Antibody variants against a Pseudomonas AraC/XylS-type protein

The target is an HTH araC/xylS-type domain-containing protein from Pseudomonas: MIAMASTHHDSTCAYHPPEAGSGASGGLAPWRERLAKQMILTHLAEGIPVARLAEACALSRSHFARAFKCTTGMTPQDWLRRQRLARAKELIRNSDLSLTRISLECGFYDQAHFSRLFTRLEGVNPMSWRLIGE

The starting binder is an antibody Fv: VH: EVQLVQSGAEVKKPGSSVKVSCKASGGSFGNSLMSWVRQAPGQGLEWMGGILPVFDLANYAQKFQGRVTITADESTSTAYMELSSLRSEDTAVYYCARLEADDDSIESVSWGQGTLVTVSS VL: NFMLTQPHSVSESPGKTVTISCTRSSGNIGIHHIYWYQQRPGSAPTTVIYRDDERPSGVPDRFSGSIDSSSNSASLTISGLKTEDEADYYCQSRDSSRGRMVFGGGTKLTVL

A model of the two together, with the target as the first chain:
Amino acid sequence: MIAMASTHHDSTCAYHPPEAGSGASGGLAPWRERLAKQMILTHLAEGIPVARLAEACALSRSHFARAFKCTTGMTPQDWLRRQRLARAKELIRNSDLSLTRISLECGFYDQAHFSRLFTRLEGVNPMSWRLIGE
Amino acid sequence: EVQLVQSGAEVKKPGSSVKVSCKASGGSFGNSLMSWVRQAPGQGLEWMGGILPVFDLANYAQKFQGRVTITADESTSTAYMELSSLRSEDTAVYYCARLEADDDSIESVSWGQGTLVTVSS
Amino acid sequence: NFMLTQPHSVSESPGKTVTISCTRSSGNIGIHHIYWYQQRPGSAPTTVIYRDDERPSGVPDRFSGSIDSSSNSASLTISGLKTEDEADYYCQSRDSSRGRMVFGGGTKLTVL
Repeated sequence: MIAMASTHHDSTCAYHPPEAGSGASGGLAPWRERLAKQMILTHLAEGIPVARLAEACALSRSHFARAFKCTTGMTPQDWLRRQRLARAKELIRNSDLSLTRISLECGFYDQAHFSRLFTRLEGVNPMSWRLIGE
Repeated sequence: EVQLVQSGAEVKKPGSSVKVSCKASGGSFGNSLMSWVRQAPGQGLEWMGGILPVFDLANYAQKFQGRVTITADESTSTAYMELSSLRSEDTAVYYCARLEADDDSIESVSWGQGTLVTVSS
Repeated sequence: NFMLTQPHSVSESPGKTVTISCTRSSGNIGIHHIYWYQQRPGSAPTTVIYRDDERPSGVPDRFSGSIDSSSNSASLTISGLKTEDEADYYCQSRDSSRGRMVFGGGTKLTVL
């Protein structure tokens, strides 16, 4: 599962449908984007290997990784992590479940790992974030 | 086992301000939500606002926005509520309440003994 | 925005059981924990139930709390009523934003 080298190619990330004598280029076709994102969301807690996403999209692993990053601006694993965090924030706002339970339901390794990541990305620890309601 | 001790009763004239203190002992002062709740004679409980002292971050009920200021001093484990432009309808018992939480779960609520503020001309 | 509605008063005889309801006007009652406070005349509130159904140390087990999703309500049940239970009772929940406490209107319990 090797991340594509990062390059700054604005025009090369737009999806270009296949033309006579050439294949599709740039980011993911809309149907591939929907499928990949749906598969990640369906497997939120356990995660899903990039190879499985690529296979479902009928792309090589390297091609899928590049196209996914072009389309979303991040790797499939980074996108998964962000969706886990978004789900955790929803649970924090809409329940009083313990942070340990939320961490496990969202697929984080444990509450301590979740709390460090949350604090790094949000600037406040998750319990403080819950109590203030920002 | 948190104990909250409030400052004594006050008699104030309309148009003046009052500042009530709430000193906490036990638990972690900075990591708990300190709220202020008032009760007019014969009436129910009304939330005024609260503060998370570790971040010095306060929120207020819209009814009191612009008249209430809630602060905290971690070095003395004391929260303060200041209400300005007092009116006779501000006559009430003012309570502090502390929502206890650790880094995993929300726990119980502790109450101060209350501070009677009487506003009369 | 939501309200918690309680009956204005309830009464019951010593040794009997009383139930005080707390109905949420909008949103699911189970979104946030329900707290119950007892307030005797001239005194500050004290917590008798936290986190829907848990008792602080020193609160007798004849006090119990419950949630009923079908009626969107919480209940405080006091069994084996004693004259010392005569007080005002408030339910409370958090608003999902800004750390707001939302209180019910209170219920006066009379033990006859």

The site spans helices and loops at target residues I92 to T100, Q111, and V124 to E134. Binder residues carry H: for the heavy chain or L: for the light chain, target residues have no prefix, and numbering is sequential along each chain. Initially, CDR-H2 lies against V124, S128 and I132, CDR-H3 reaches L99, T100, Q111 and the M127 helix, and the light chain gathers around D96.

Every structure and outcome here is a computed prediction, not a laboratory measurement. Each candidate is made from and compared with the reference, the best design so far.

How does A to I at position H:101 look for binding? Very poor; predicted binding deteriorates sharply. The alanine rests against M127, while the isoleucine candidate cannot be placed reliably on the target. A larger, branched side chain may not fit here. The starting design stays the reference.

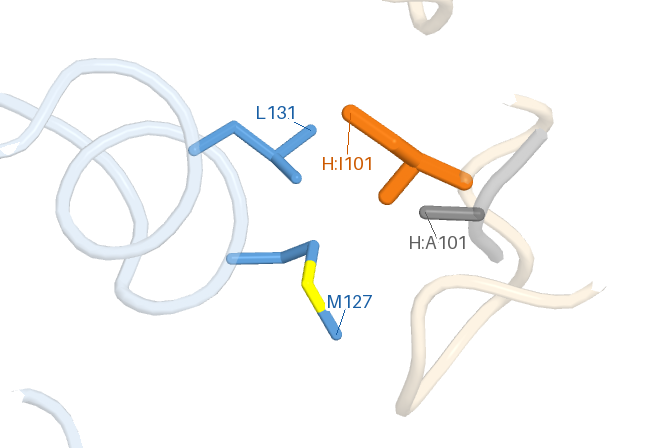
A to I at H:101, overlaid on the earlier pose, with the old side chain gray, the new one orange, and target M127 and L131 blue. In every panel, a dashed line is a polar contact in that particular model; the discussion ignores those that don't recur across predictions.

If we change L to K at position H:57, do we lose affinity? No, we are predicted to gain it. Both side chains lie against I132, so the contacts leave the gain unexplained. Lysine may keep a hydrocarbon contact while offering a positive charge near E134. This candidate becomes the reference.

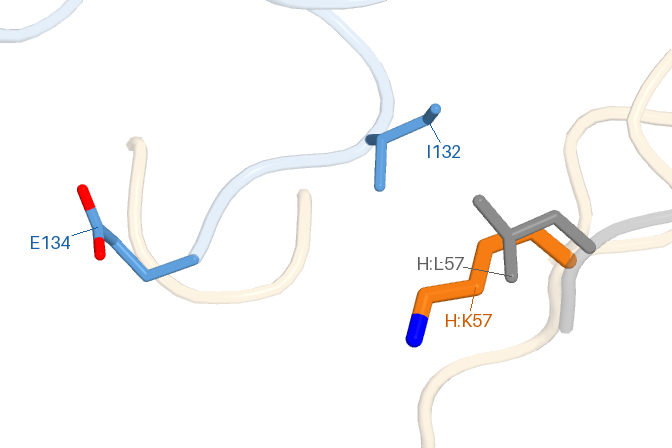
L to K at H:57, with target I132 and E134.

If we swap F to L at H:55, I to S at L:31 and H to P at L:33, does the binder hold on any differently? Yes, its modelled hold is far weaker, with no dependable pose. In the reference, H:F55 meets V124 and S128, L:I31 meets N94, and the L:H33 backbone hydrogen-bonds to D96. Proline could disrupt that backbone arrangement, though no change is isolated. None is kept.

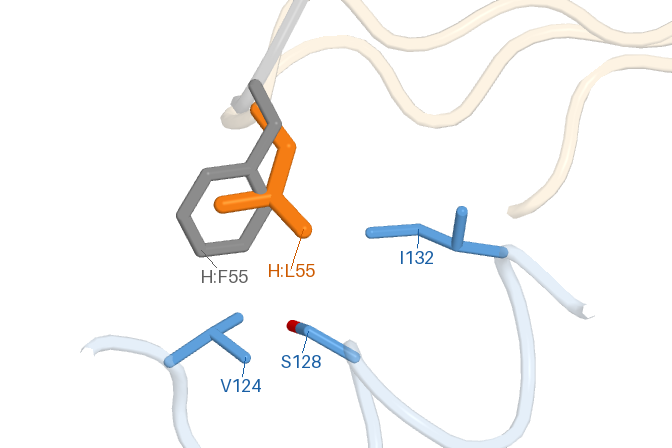
F to L at H:55, overlaid on the earlier pose, with target V124, S128 and I132.

How does H to N at position L:32 look for binding? Unremarkable, with predicted binding about the same. Asparagine preserves the histidine's hydrogen bond and contact with D96, which may be why it substitutes adequately. Contact with S95 passes to neighboring L:I31. The reference keeps histidine.

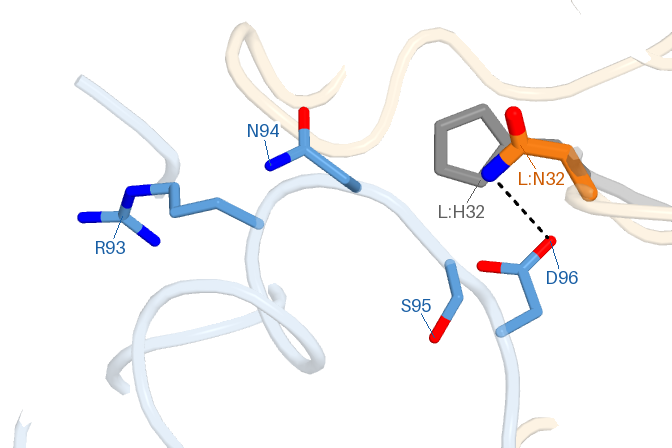
H to N at L:32, with target R93 through D96.

If we change F to L at H:55 and I to L at H:106, do we lose affinity? No, computed affinity rises. The smaller H:L55 keeps V124 but lets go of S128. In CDR-H3, H:L106 retains M127 and R130 and exchanges L131 for D96. Both positions stay hydrophobic, suggesting a better fit of shape at one or both. The pair is carried forward.

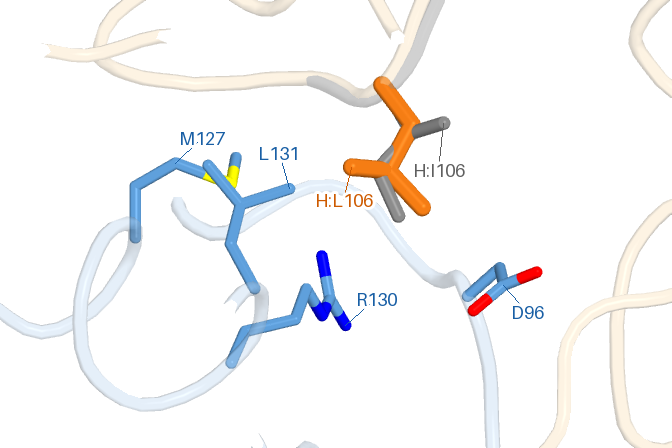
I to L at H:106, with target D96, M127, R130 and L131.

With D to N at H:102, S to Y at H:105 and S to N at L:96, does the binder hold on any differently? Yes, it is predicted to hold on better. H:102 only grazes M127 either way, while H:Y105 settles against S98, which serine scarcely reaches. In CDR-L3, L:96 trades a backbone hydrogen bond with E134 for bonds to D96 and the backbone of I92 and S95, and it rests on R93.

That polar network plausibly helps, even as L:H32 loses its bond to D96, but the credit cannot be divided. All three changes enter the reference.

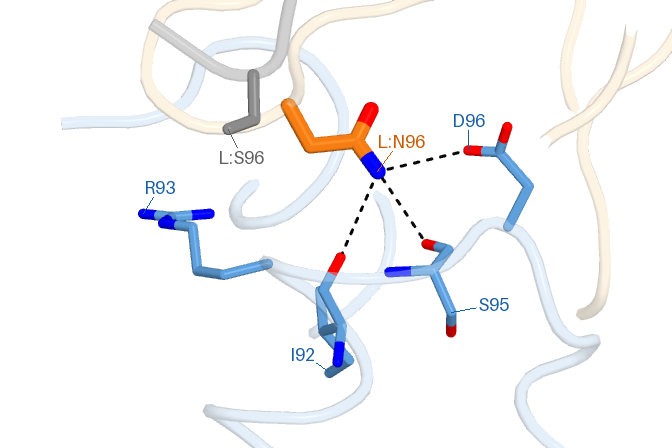
S to N at L:96, with target I92, R93, S95 and D96.

How do D to I at H:104, N to T at L:96 and R to Y at L:98 look for binding? Very poor; modelled binding falls steeply. Isoleucine keeps the backbone pairing with L99 but cannot supply aspartate's other hydrogen bonds to L99 and T100. Threonine gives up the asparagine's network. These losses probably outweigh the new contact of L:Y98 with E134, and the reference stands.

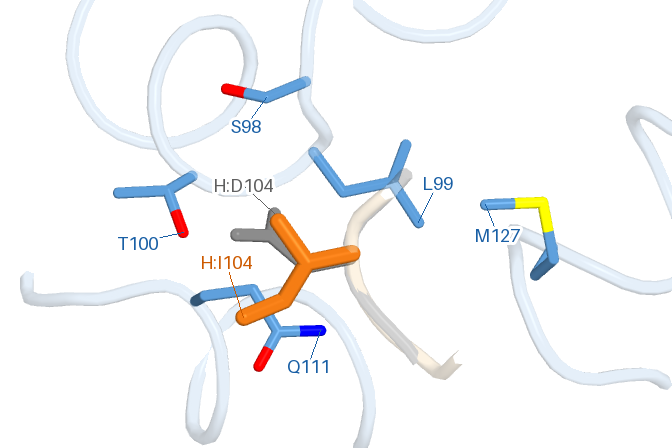
D to I at H:104, with target S98, L99, T100, Q111 and M127.

If we change Y to I at H:105, I to S at L:31 and H to Y at L:33, do we lose affinity? No, predicted affinity is roughly kept. H:I105 still meets S98. Serine loses isoleucine's contacts with S95 and L97, yet both CDR-L1 positions still bond to D96 through their backbones, which may explain the tolerance. The reference is unchanged.

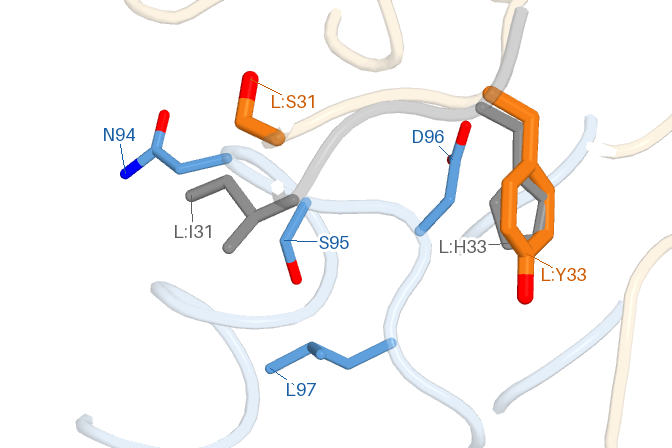
I to S at L:31 and H to Y at L:33, with target N94 through L97.

If we swap N to D at position H:31, does the binder hold on any differently? Not really; the prediction is much as before. This CDR-H1 asparagine only brushes S128 and L131, and aspartate only brushes L131, so the added charge seems too peripheral to matter. The change is not adopted.

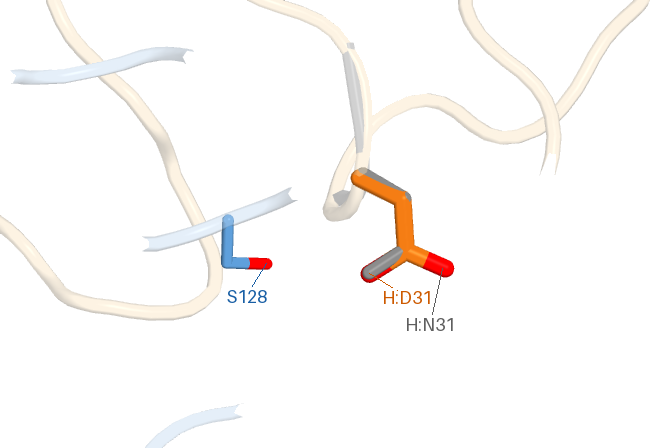
N to D at H:31, with target S128.

How do D to N at H:103, Y to F at H:105 and R to E at L:94 look for binding? Very poor; expected binding is much weaker. H:103 keeps its backbone bond to Q111 and adds contact with S115, but H:F105 leaves S98. Glutamate touches L131 without replacing arginine's hydrogen bonds to the R130 and L131 backbone. Losing that donor is a plausible cause, though untested alone. The candidate is set aside.

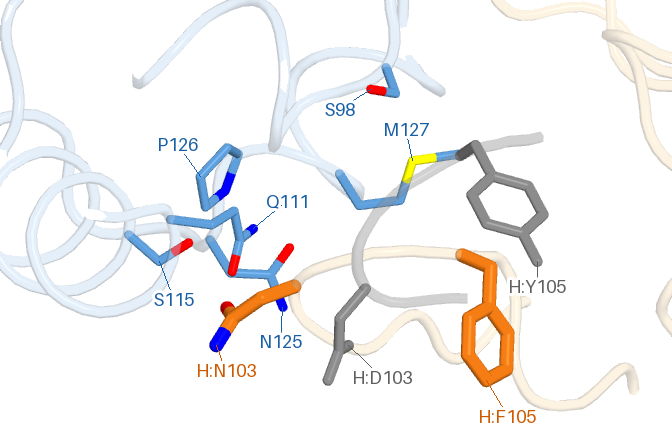
D to N at H:103 and Y to F at H:105, with target residues including S98, Q111, S115 and M127.

If we change A to L at H:101, N to S at L:96 and R to N at L:98, do we lose affinity? Yes, predicted affinity falls a long way. H:L101 keeps L131 but loses M127, serine fails to reproduce the hydrogen bonds of L:N96, and L:98 stays marginal. Crowding at H:101, lost bonds at L:96, or both could be responsible. The reference stays.

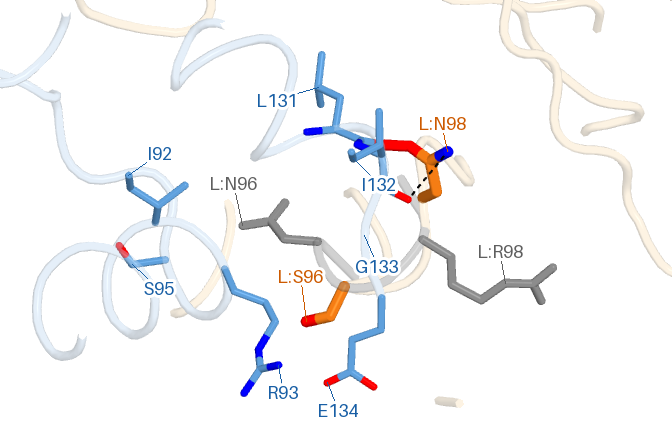
N to S at L:96 and R to N at L:98, with target I92, R93, S95 and L131 through E134.

With L to H at H:52 and H to R at L:33, does the binder hold on any differently? Not appreciably, according to the prediction. Histidine covers S128, L131 and I132 as leucine does and adds a hydrogen bond to S128. L:R33 keeps its own backbone bond to D96. Other bonds disappear, including that of H:K57 to G133, so gains and losses may cancel. Neither change is retained.

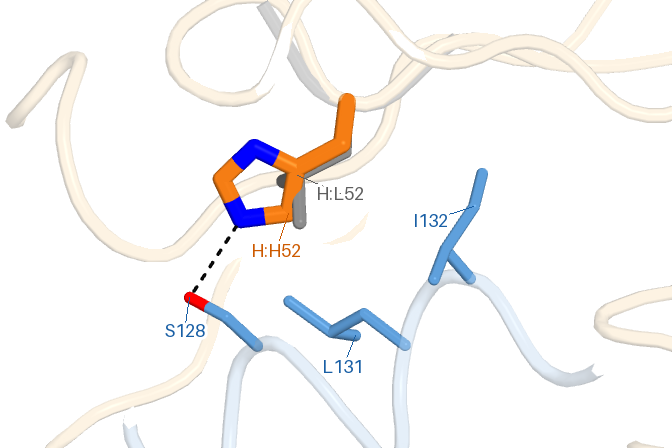
L to H at H:52, with target S128, L131 and I132.

How do I to S at L:31, H to G at L:32 and H to E at L:33 look for binding? Very poor; computed binding drops drastically, and no reliable pose emerges. In the reference, this stretch bonds to D96 and lies against S95 and L97. Because the same serine is tolerated in an earlier combination, suspicion falls on glycine loosening the loop or glutamate repelling D96. The changes are dropped.

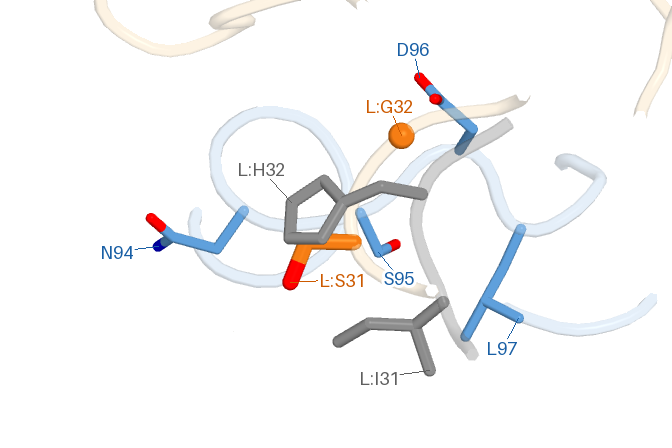
I to S at L:31 and H to G at L:32, overlaid on the earlier pose, with target N94 through L97.

If we change N to W at both H:102 and L:96, do we lose affinity? Yes, modelled affinity falls. H:102 still hardly reaches M127. L:W96 keeps R93 and a bond to D96 and spreads onto R130 and L131, but loses the bonds to the I92 and S95 backbone. Added bulk apparently does not compensate, although the changes are not separated. Both asparagines remain in the reference.

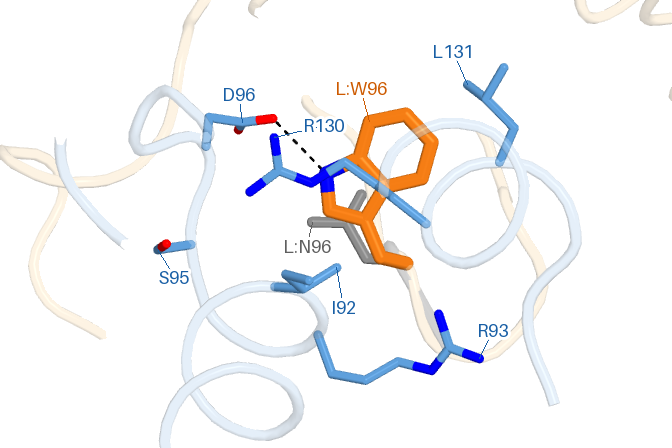
N to W at L:96, with target I92, R93, S95, D96, R130 and L131.

If we swap D to F at H:103, H to L at L:32 and R to Y at L:94, does the binder hold on any differently? Yes, it is predicted to lose much of its hold. The binder shifts, and H:F103 loses the Q111 bond without finding a lasting partner. L:L32, previously marginal, and L:Y94 both meet L131, but arginine's bonds to the R130 and L131 backbone are gone. Hydrophobic contact seems a poor replacement for these polar links. The reference is retained.

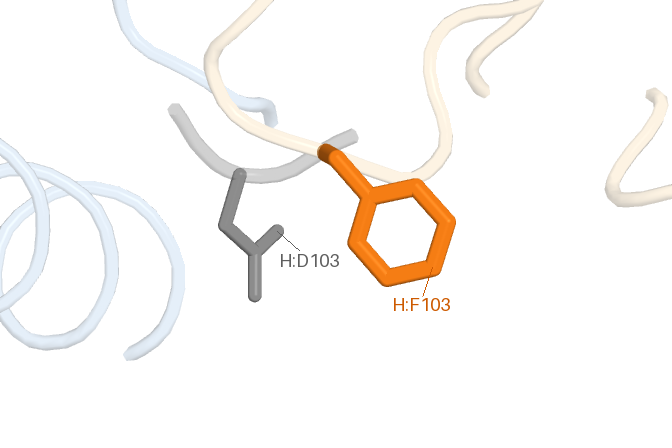
D to F at H:103, with the earlier binder overlaid on the new pose and no target residue near enough to draw.

The best design overall carries F to L at H:55, L to K at H:57, D to N at H:102, S to Y at H:105, I to L at H:106 and S to N at L:96. It is predicted to bind far better than the start, with a confidently modelled interface.

Its sequence is: VH: EVQLVQSGAEVKKPGSSVKVSCKASGGSFGNSLMSWVRQAPGQGLEWMGGILPVLDKANYAQKFQGRVTITADESTSTAYMELSSLRSEDTAVYYCARLEANDDYLESVSWGQGTLVTVSS VL: NFMLTQPHSVSESPGKTVTISCTRSSGNIGIHHIYWYQQRPGSAPTTVIYRDDERPSGVPDRFSGSIDSSSNSASLTISGLKTEDEADYYCQSRDNSRGRMVFGGGTKLTVL

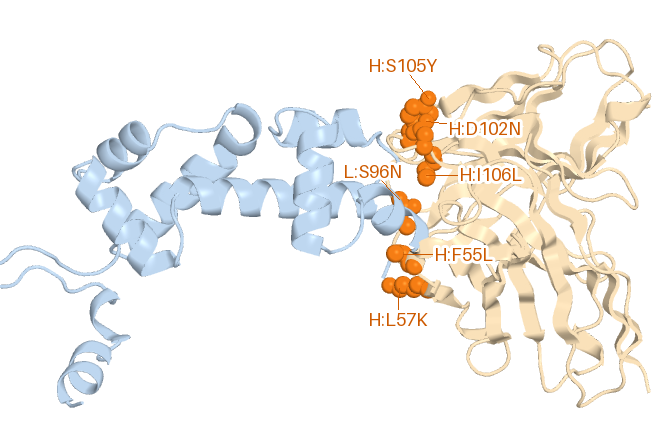
The final complex, with the target pale blue, the binder pale orange, and side chains that differ from the start as orange spheres.

Against this target, the predictions favor hydrophobic cover over V124, M127, L131 and I132. Leucines at H:33, H:52, H:55 and H:99 supply it along with a small alanine at H:101, while H:L106 lies against D96 and R130. Lysine suits H:57, where it touches I132 and bonds to the backbone of G133 and E134.

They also favor polar side chains that reach the target's backbone: aspartate at H:104 for L99 and T100, arginine at L:94 for R130 and L131, and asparagine at L:96 for I92 and S95. CDR-L1 should keep its own backbone bonded to D96. There is some freedom at H:31, H:52, H:105 and L:31 to L:33.

The predictions argue against extra bulk at H:101. On the less direct evidence of combined changes, they also discourage proline or glutamate at L:33, glycine at L:32, phenylalanine at H:103, and giving up the hydrogen-bonding side chains at H:104, L:94 and L:96.